The binder covered a surface made of a short helix, a glycine-rich loop and the exposed edge of a beta strand. That surface belonged to the C-terminal domain-containing alpha-L-rhamnosidase protein of Kutzneria buriramensis. Nothing was measured at the bench: structures and binding effects alike came from computation.

Target sequence: MAQWLHTTVAGLSTAAPGYGEVVFRPRPGGGLTWAEAAHQSPYGRVAIRRELHASRIEVRTTVRTGASARIEWPDGSVTNVPTGTTTTLRPT

Starting 84-residue minibinder: DNYGGRSLRFNLSKKNLKRFLRWMRREFRRYLRRRYGSSYRMTRRDKRRFKRELKKLIRELAHPEGDFDVDGDFDDAFDDVFFN

Predicted complex (target, then binder):
Amino acid sequence: MAQWLHTTVAGLSTAAPGYGEVVFRPRPGGGLTWAEAAHQSPYGRVAIRRELHASRIEVRTTVRTGASARIEWPDGSVTNVPTGTTTTLRPT
Amino acid sequence: DNYGGRSLRFNLSKKNLKRFLRWMRREFRRYLRRRYGSSYRMTRRDKRRFKRELKKLIRELAHPEGDFDVDGDFDDAFDDVFFN
């Protein structure tokens, strides 16, 4: 249950075991103005924070060297994110 | 970390509680249908188990704002959304 909520509320998941391929699926919903999740993986810390602003959503992602990562948006589009902490803004 | 090297935090308030629970109902229904088939319907046992687990998680991981009372506000809102 906690793993499912981790994935559902904050959008932190993986496409491969051990978080070698990270997939972020931020879903602004439920009236939450922010949600955040983190996991300490064999590839280092993996984290996401989604934050709702007036006209856009801010998504901050953290991925360490050795892992590939992408954001899959609700409309099906994909944003690849580099190693490190990246802030992505998207109109709501 | 609280959940096997994981953390989860989010802001929940009395104002957004029912909206949050309706969203959780939608996602949980989707999860059950993926697991048990597209015709699966959420049972009373499913709802009671989900209530117990979600309440526990909100106590431990949520960042409640204002005068939010997990034992009163959550129980009332959950029952209204899931059982009413």

The binder laid a strand along the target's strand and set two helices beside it. Each trial mutated the best design so far, the parent.

## Trial 1

In p.Tyr3Phe/p.Ser7Asp, the binder's Tyr3 had no steady contact, while the backbone of Ser7 hydrogen-bonded to target His6 and Ala38. The pair was predicted to make the binder stickier, and both mutations were carried forward. Phe3 remained unengaged; Asp7 kept the Ala38 bond and now rested against His6. A carboxylate might suit that histidine, though neither mutation was tested alone.

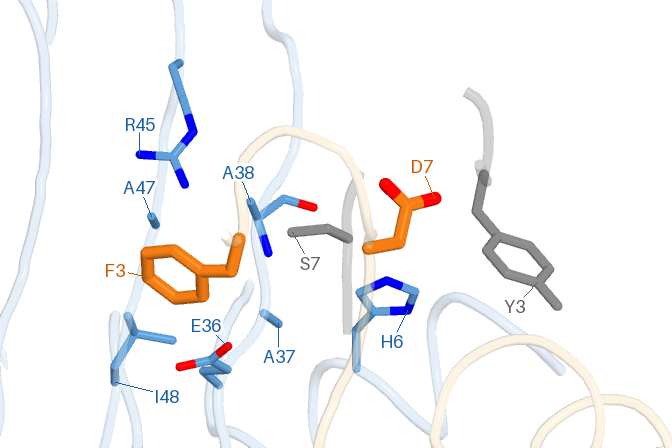
The p.Tyr3Phe/p.Ser7Asp site near target His6 and Ala38, with old side chains gray, new ones orange and target residues blue. Dashes in these pictures mark polar contacts in a single prediction; the discussion ignores those that don't recur across predictions.

## Trial 2

Next, p.Arg9Trp/p.Arg19Met replaced a strand arginine that lay on target Trp34 and salt-bridged Glu36, and a helix arginine touching target Gly30 and Gly31. Relative to the parent, this seemed in the model to disfavor complex formation. Trp9 kept the packing but lost the salt bridge, a plausible cost, and Met19 reached only Gly30.

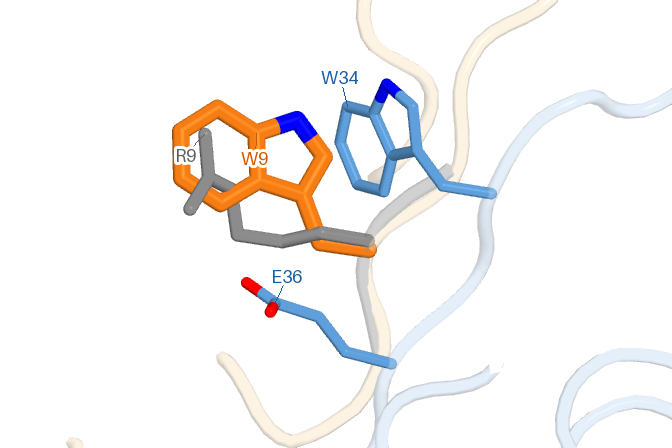
The p.Arg9Trp site with target Trp34 and Glu36.

## Trial 3

With p.Phe3Ser/p.Arg19Glu, the changes fell on the unengaged Phe3 and the arginine beside target Gly30 and Gly31. Predicted binding weakened. Ser3 made no steady contact, while Glu19 touched both glycines and added a hydrogen bond to the Gly31 backbone. These contacts did not explain the loss.

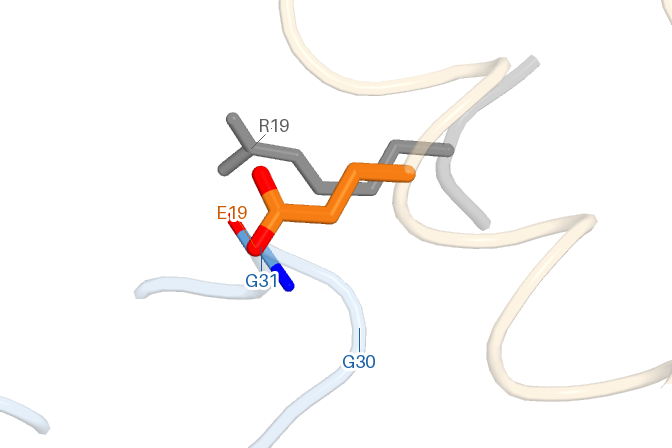
The p.Arg19Glu site with target Gly30 and Gly31.

## Trial 4

Both sites in p.Trp23Gln/p.Met24Tyr lay in the binder's first helix, Trp23 covering target Gly29, Gly30 and Leu32, and Met24 meeting Val9. Computed affinity sank far below the parent's. Gln23 retained only Gly30, although Tyr24 added target Leu5, Thr8 and a hydrogen bond to the Val9 backbone. Glycines leave their backbone exposed, and a broad indole probably covered it better.

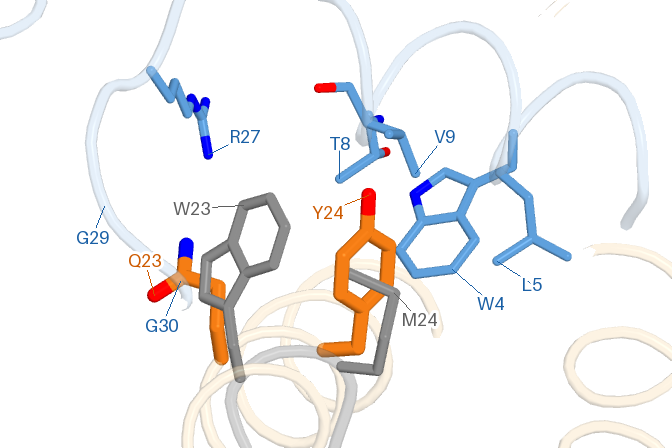
The p.Trp23Gln/p.Met24Tyr sites with target Val9, Gly29 and Gly30.

## Trial 5

In p.Phe10Ile/p.Phe50Met, the strand's Phe10 had sat among target Val9, Leu32 and Ala35, and the second helix's Phe50 against target Met1 and Trp4. The binder came out less sticky in the prediction. Ile10 lost Val9, while Met50 exchanged Met1 for Leu5. The shorter, branched isoleucine may have underfilled its hydrophobic pocket.

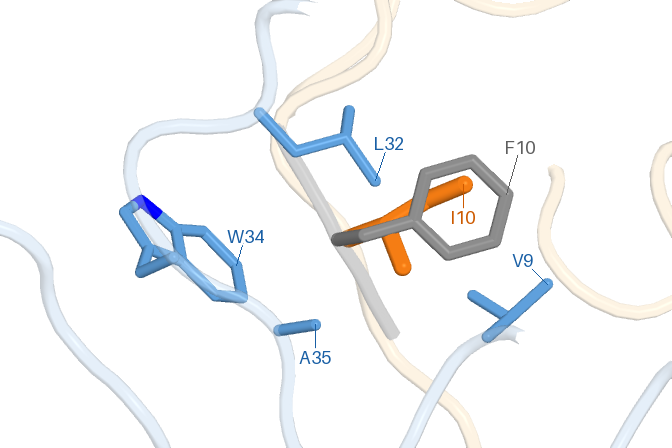
The p.Phe10Ile site with target Val9, Leu32 and Ala35.

## Trial 6

The pair p.Trp23Tyr/p.Glu53Ser altered the tryptophan over the target's glycine loop and a glutamate touching target Met1. The model suggested that this disfavored complex formation. Tyr23 met target Arg27 and Gly30 but left Gly29 and Leu32, and Ser53 only grazed the target's helix. Smaller side chains probably covered both patches less well.

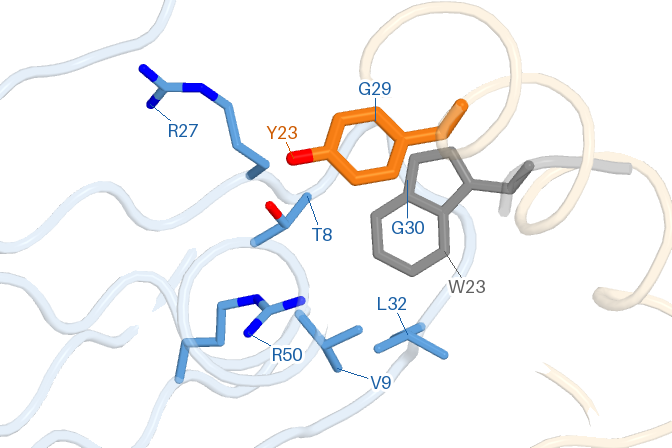
The p.Trp23Tyr site with target Arg27, Gly29, Gly30 and Leu32.

## Trial 7

Along the binder's strand, p.Asp7Asn/p.Arg9Glu changed the residues facing target His6 and Glu36. This was expected to weaken binding. The backbone pairing survived, but Asn7 lost His6, and Glu9 put a negative charge beside Glu36. Repulsion in place of a salt bridge was a likely contributor.

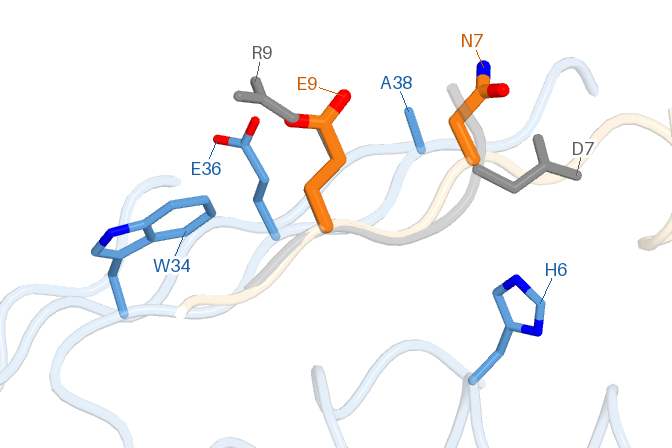
The p.Asp7Asn/p.Arg9Glu sites with target His6, Trp34, Glu36 and Ala38.

## Trial 8

In the second helix, p.Phe50Leu/p.Leu57Phe replaced the ring on target Met1 and Trp4 and the leucine on target Leu5. Predicted affinity stayed about level, and the parent was retained. Leu50 only brushed its partners, whereas Phe57 spread across target Ala2, Leu5 and His6. A loss and a gain may have cancelled.

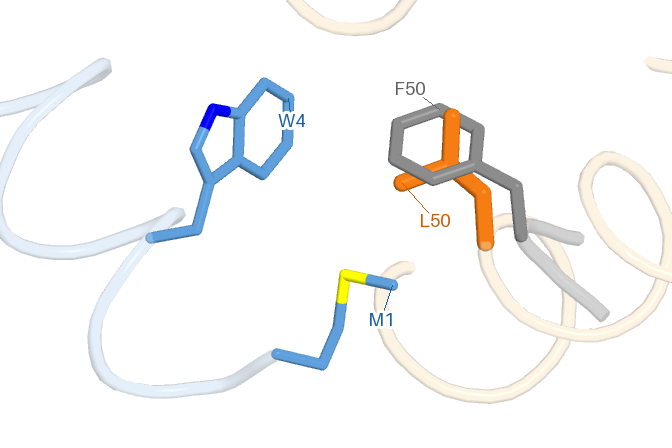
The p.Phe50Leu site with target Met1 and Trp4.

## Trial 9

Then p.Phe3Leu/p.Phe10Tyr changed the free loop residue and the ring among target Val9, Leu32 and Ala35. The modelled binder became far less sticky. Leu3 picked up target Gln3 and His6, and Tyr10 kept the same neighbors. Contacts alone did not explain this, but burying a hydroxyl in a nonpolar pocket could have been costly.

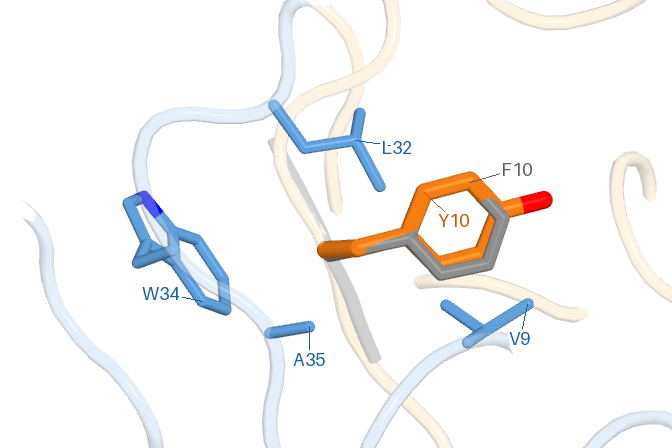
The p.Phe10Tyr site with target Val9, Leu32 and Ala35.

## Trial 10

In p.Arg6Leu/p.Leu57Phe, the loop's Arg6 had only skimmed target Ala38, and Leu57 had rested on target Leu5. The pair seemed to favor complex formation in the model, and this variant became the parent. Leu6 nestled against target His6, Leu12 and Ala37, while Phe57 covered Leu5, His6 and Val9. Added hydrophobic burial probably helped, though the credit could not be divided.

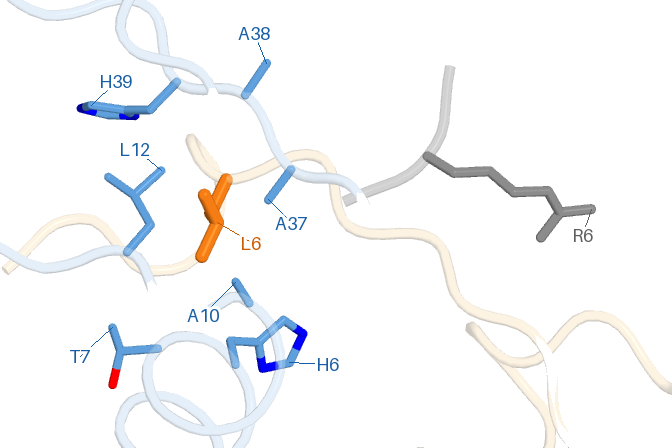
The p.Arg6Leu site with target His6, Leu12 and Ala37.

## Trial 11

The helical sites in p.Phe20Leu/p.Leu61Tyr had contacted target Leu32 and His6, respectively. Predicted binding weakened sharply. Leu20 kept Leu32 and added Gly30, and Tyr61 hydrogen-bonded to His6. However, binder Leu6 lost target Leu12 and binder Leu8 lost target Val9, suggesting disturbed packing nearby.

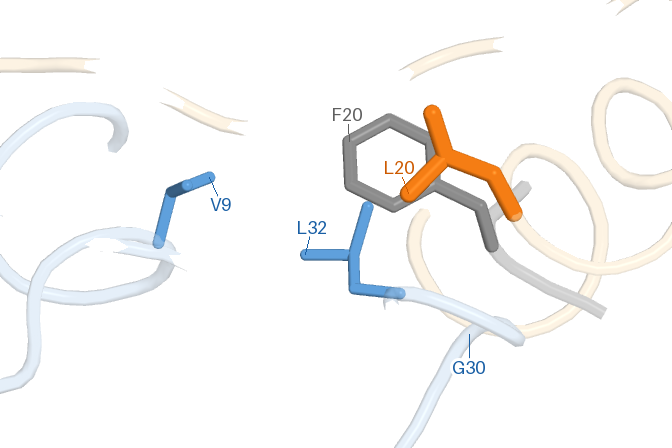
The p.Phe20Leu site with target Val9, Gly30 and Leu32.

## Trial 12

With p.Asn11Lys/p.Tyr31Leu, the binder changed an asparagine hydrogen-bonded to target Thr33 and Trp34 and a tyrosine on target Trp4. Computed affinity remained near the parent's, so neither mutation was kept. Lys11 gave up the side-chain bonds but paired through its backbone with both residues, and Leu31 still met Trp4. Backbone pairing and packing apparently sufficed.

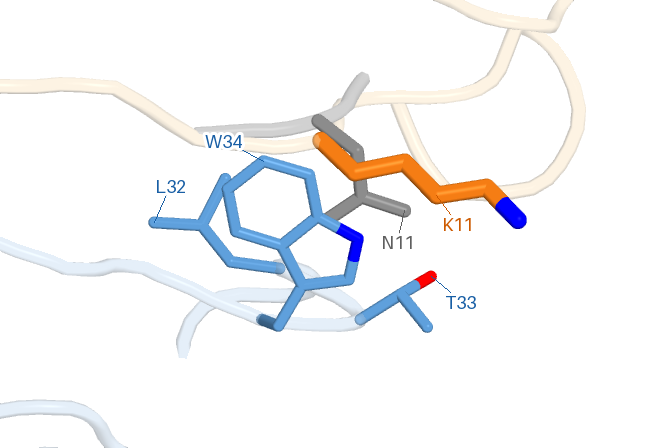
The p.Asn11Lys site with target Thr33 and Trp34.

## Trial 13

The pair p.Leu6Ala/p.Glu27Asp shortened the leucine against target His6, Leu12 and Ala37 and the glutamate against target Trp4 and Thr8. The binder was predicted to be much less sticky. Asp27 kept its partners, but Ala6 made only glancing contact, and binder Phe57 lost target His6 and Val9. A methyl group was probably too small to replace the leucine.

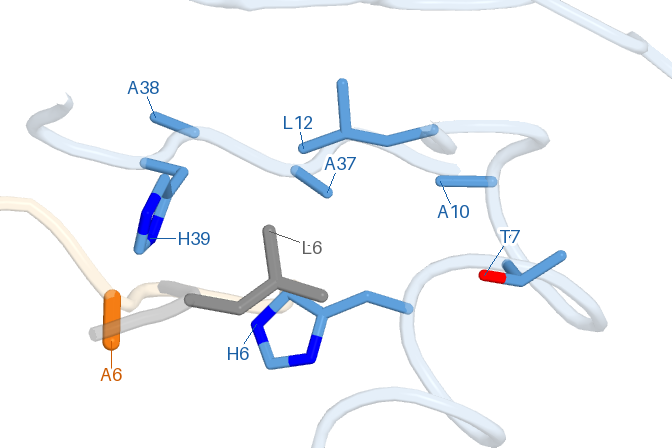
The p.Leu6Ala site with target His6, Leu12 and Ala37.

## Trial 14

In p.Phe10Leu/p.Phe20Ile, both original rings had touched target Leu32, with Phe10 also reaching Val9 and Ala35. The model indicated that complex formation was strongly disfavored. Leu10 lost Val9, as isoleucine had, while Ile20 met Gly31 and Leu32. Aliphatic side chains apparently filled this region less well than flat rings.

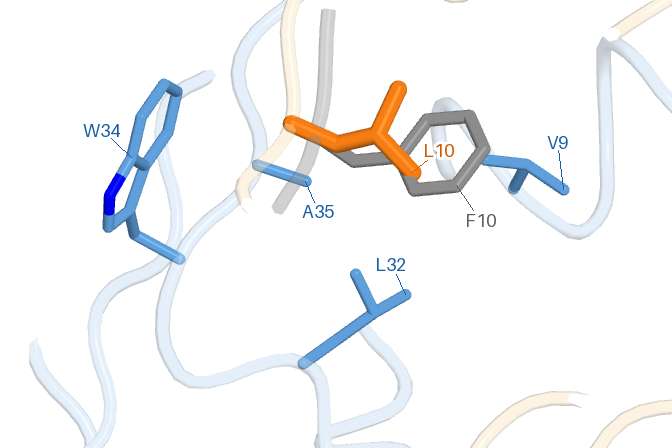
The p.Phe10Leu site with target Val9, Leu32 and Ala35.

## Trial 15

Next, p.Leu8Asn/p.Arg49Val replaced a strand leucine among target His6, Val9, Ala10 and Ala37, and an arginine on target Met1. This greatly weakened predicted binding. Asn8 hydrogen-bonded to the His6 backbone but abandoned the nonpolar partners, and Val49 had no steady contact. The new bond probably could not repay the lost hydrophobic burial.

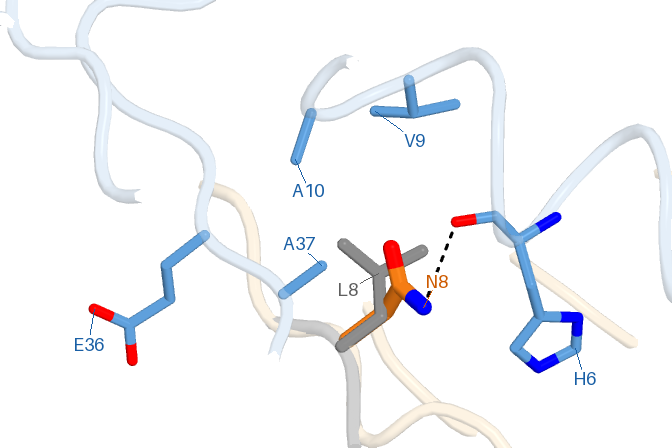
The p.Leu8Asn site with target His6, Val9, Ala10 and Ala37.

## Trial 16

In p.Asn11Asp/p.Phe20Leu, Asn11 had bonded to target Thr33 and Trp34, and Phe20 had leaned on Leu32. Expected affinity fell far below the parent's. Asp11 preserved the hydrogen bonds and Leu20 again met Gly30 and Leu32, but binder Leu6 and Leu8 lost contacts. Suspicion fell on position 20, since every variant lacking its ring fared badly, though always with a second mutation.

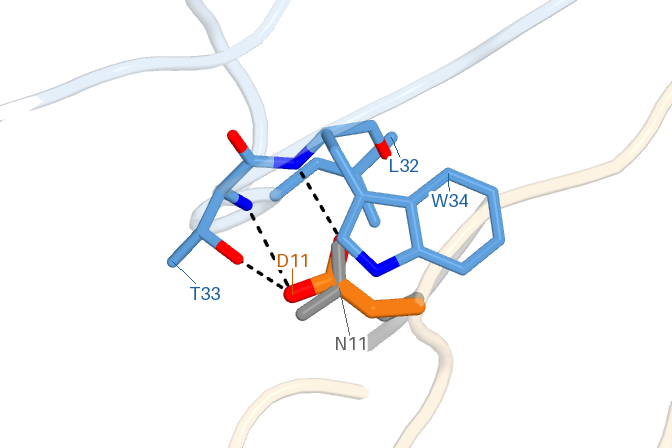
The p.Asn11Asp site with target Leu32, Thr33 and Trp34.

## The resulting design

The best design came from trial 10 and carried p.Tyr3Phe/p.Arg6Leu/p.Ser7Asp/p.Leu57Phe. It was predicted to bind far better than the start, with a confidently modelled interface.

Final sequence: DNFGGLDLRFNLSKKNLKRFLRWMRREFRRYLRRRYGSSYRMTRRDKRRFKRELKKFIRELAHPEGDFDVDGDFDDAFDDVFFN

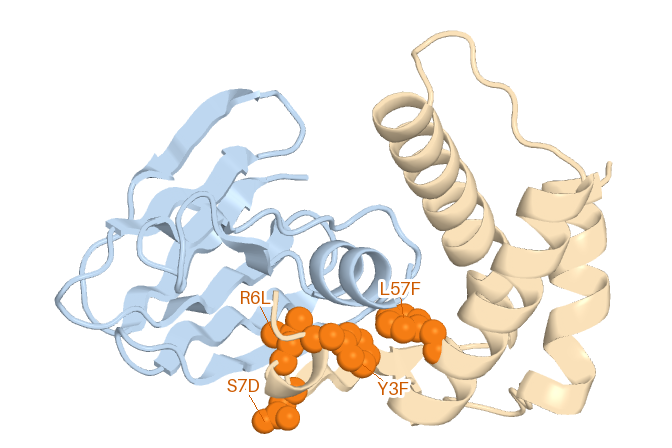
The final complex, with the target pale blue, the binder pale orange and the side chains that differ from the start as orange spheres.

Although mutations always came in pairs, the predictions favored a consistent arrangement: a binder strand paired with target Trp34, Glu36 and Ala38, with hydrophobic side chains packed toward the target's helix. On the binder, that meant leucines at 6 and 8, phenylalanines at 10 and 20, and tryptophan at 23 over the glycine loop. Arg9 complemented target Glu36, while Asp7 and Phe57 near target His6 had more tentative support. Positions 11 and 31 tolerated lysine and leucine together.

The predictions argued against shrinking the hydrophobic anchors, placing polar groups at binder positions 8 or 10, or setting an acid opposite target Glu36. New hydrogen bonds did not rescue variants that had lost nonpolar packing.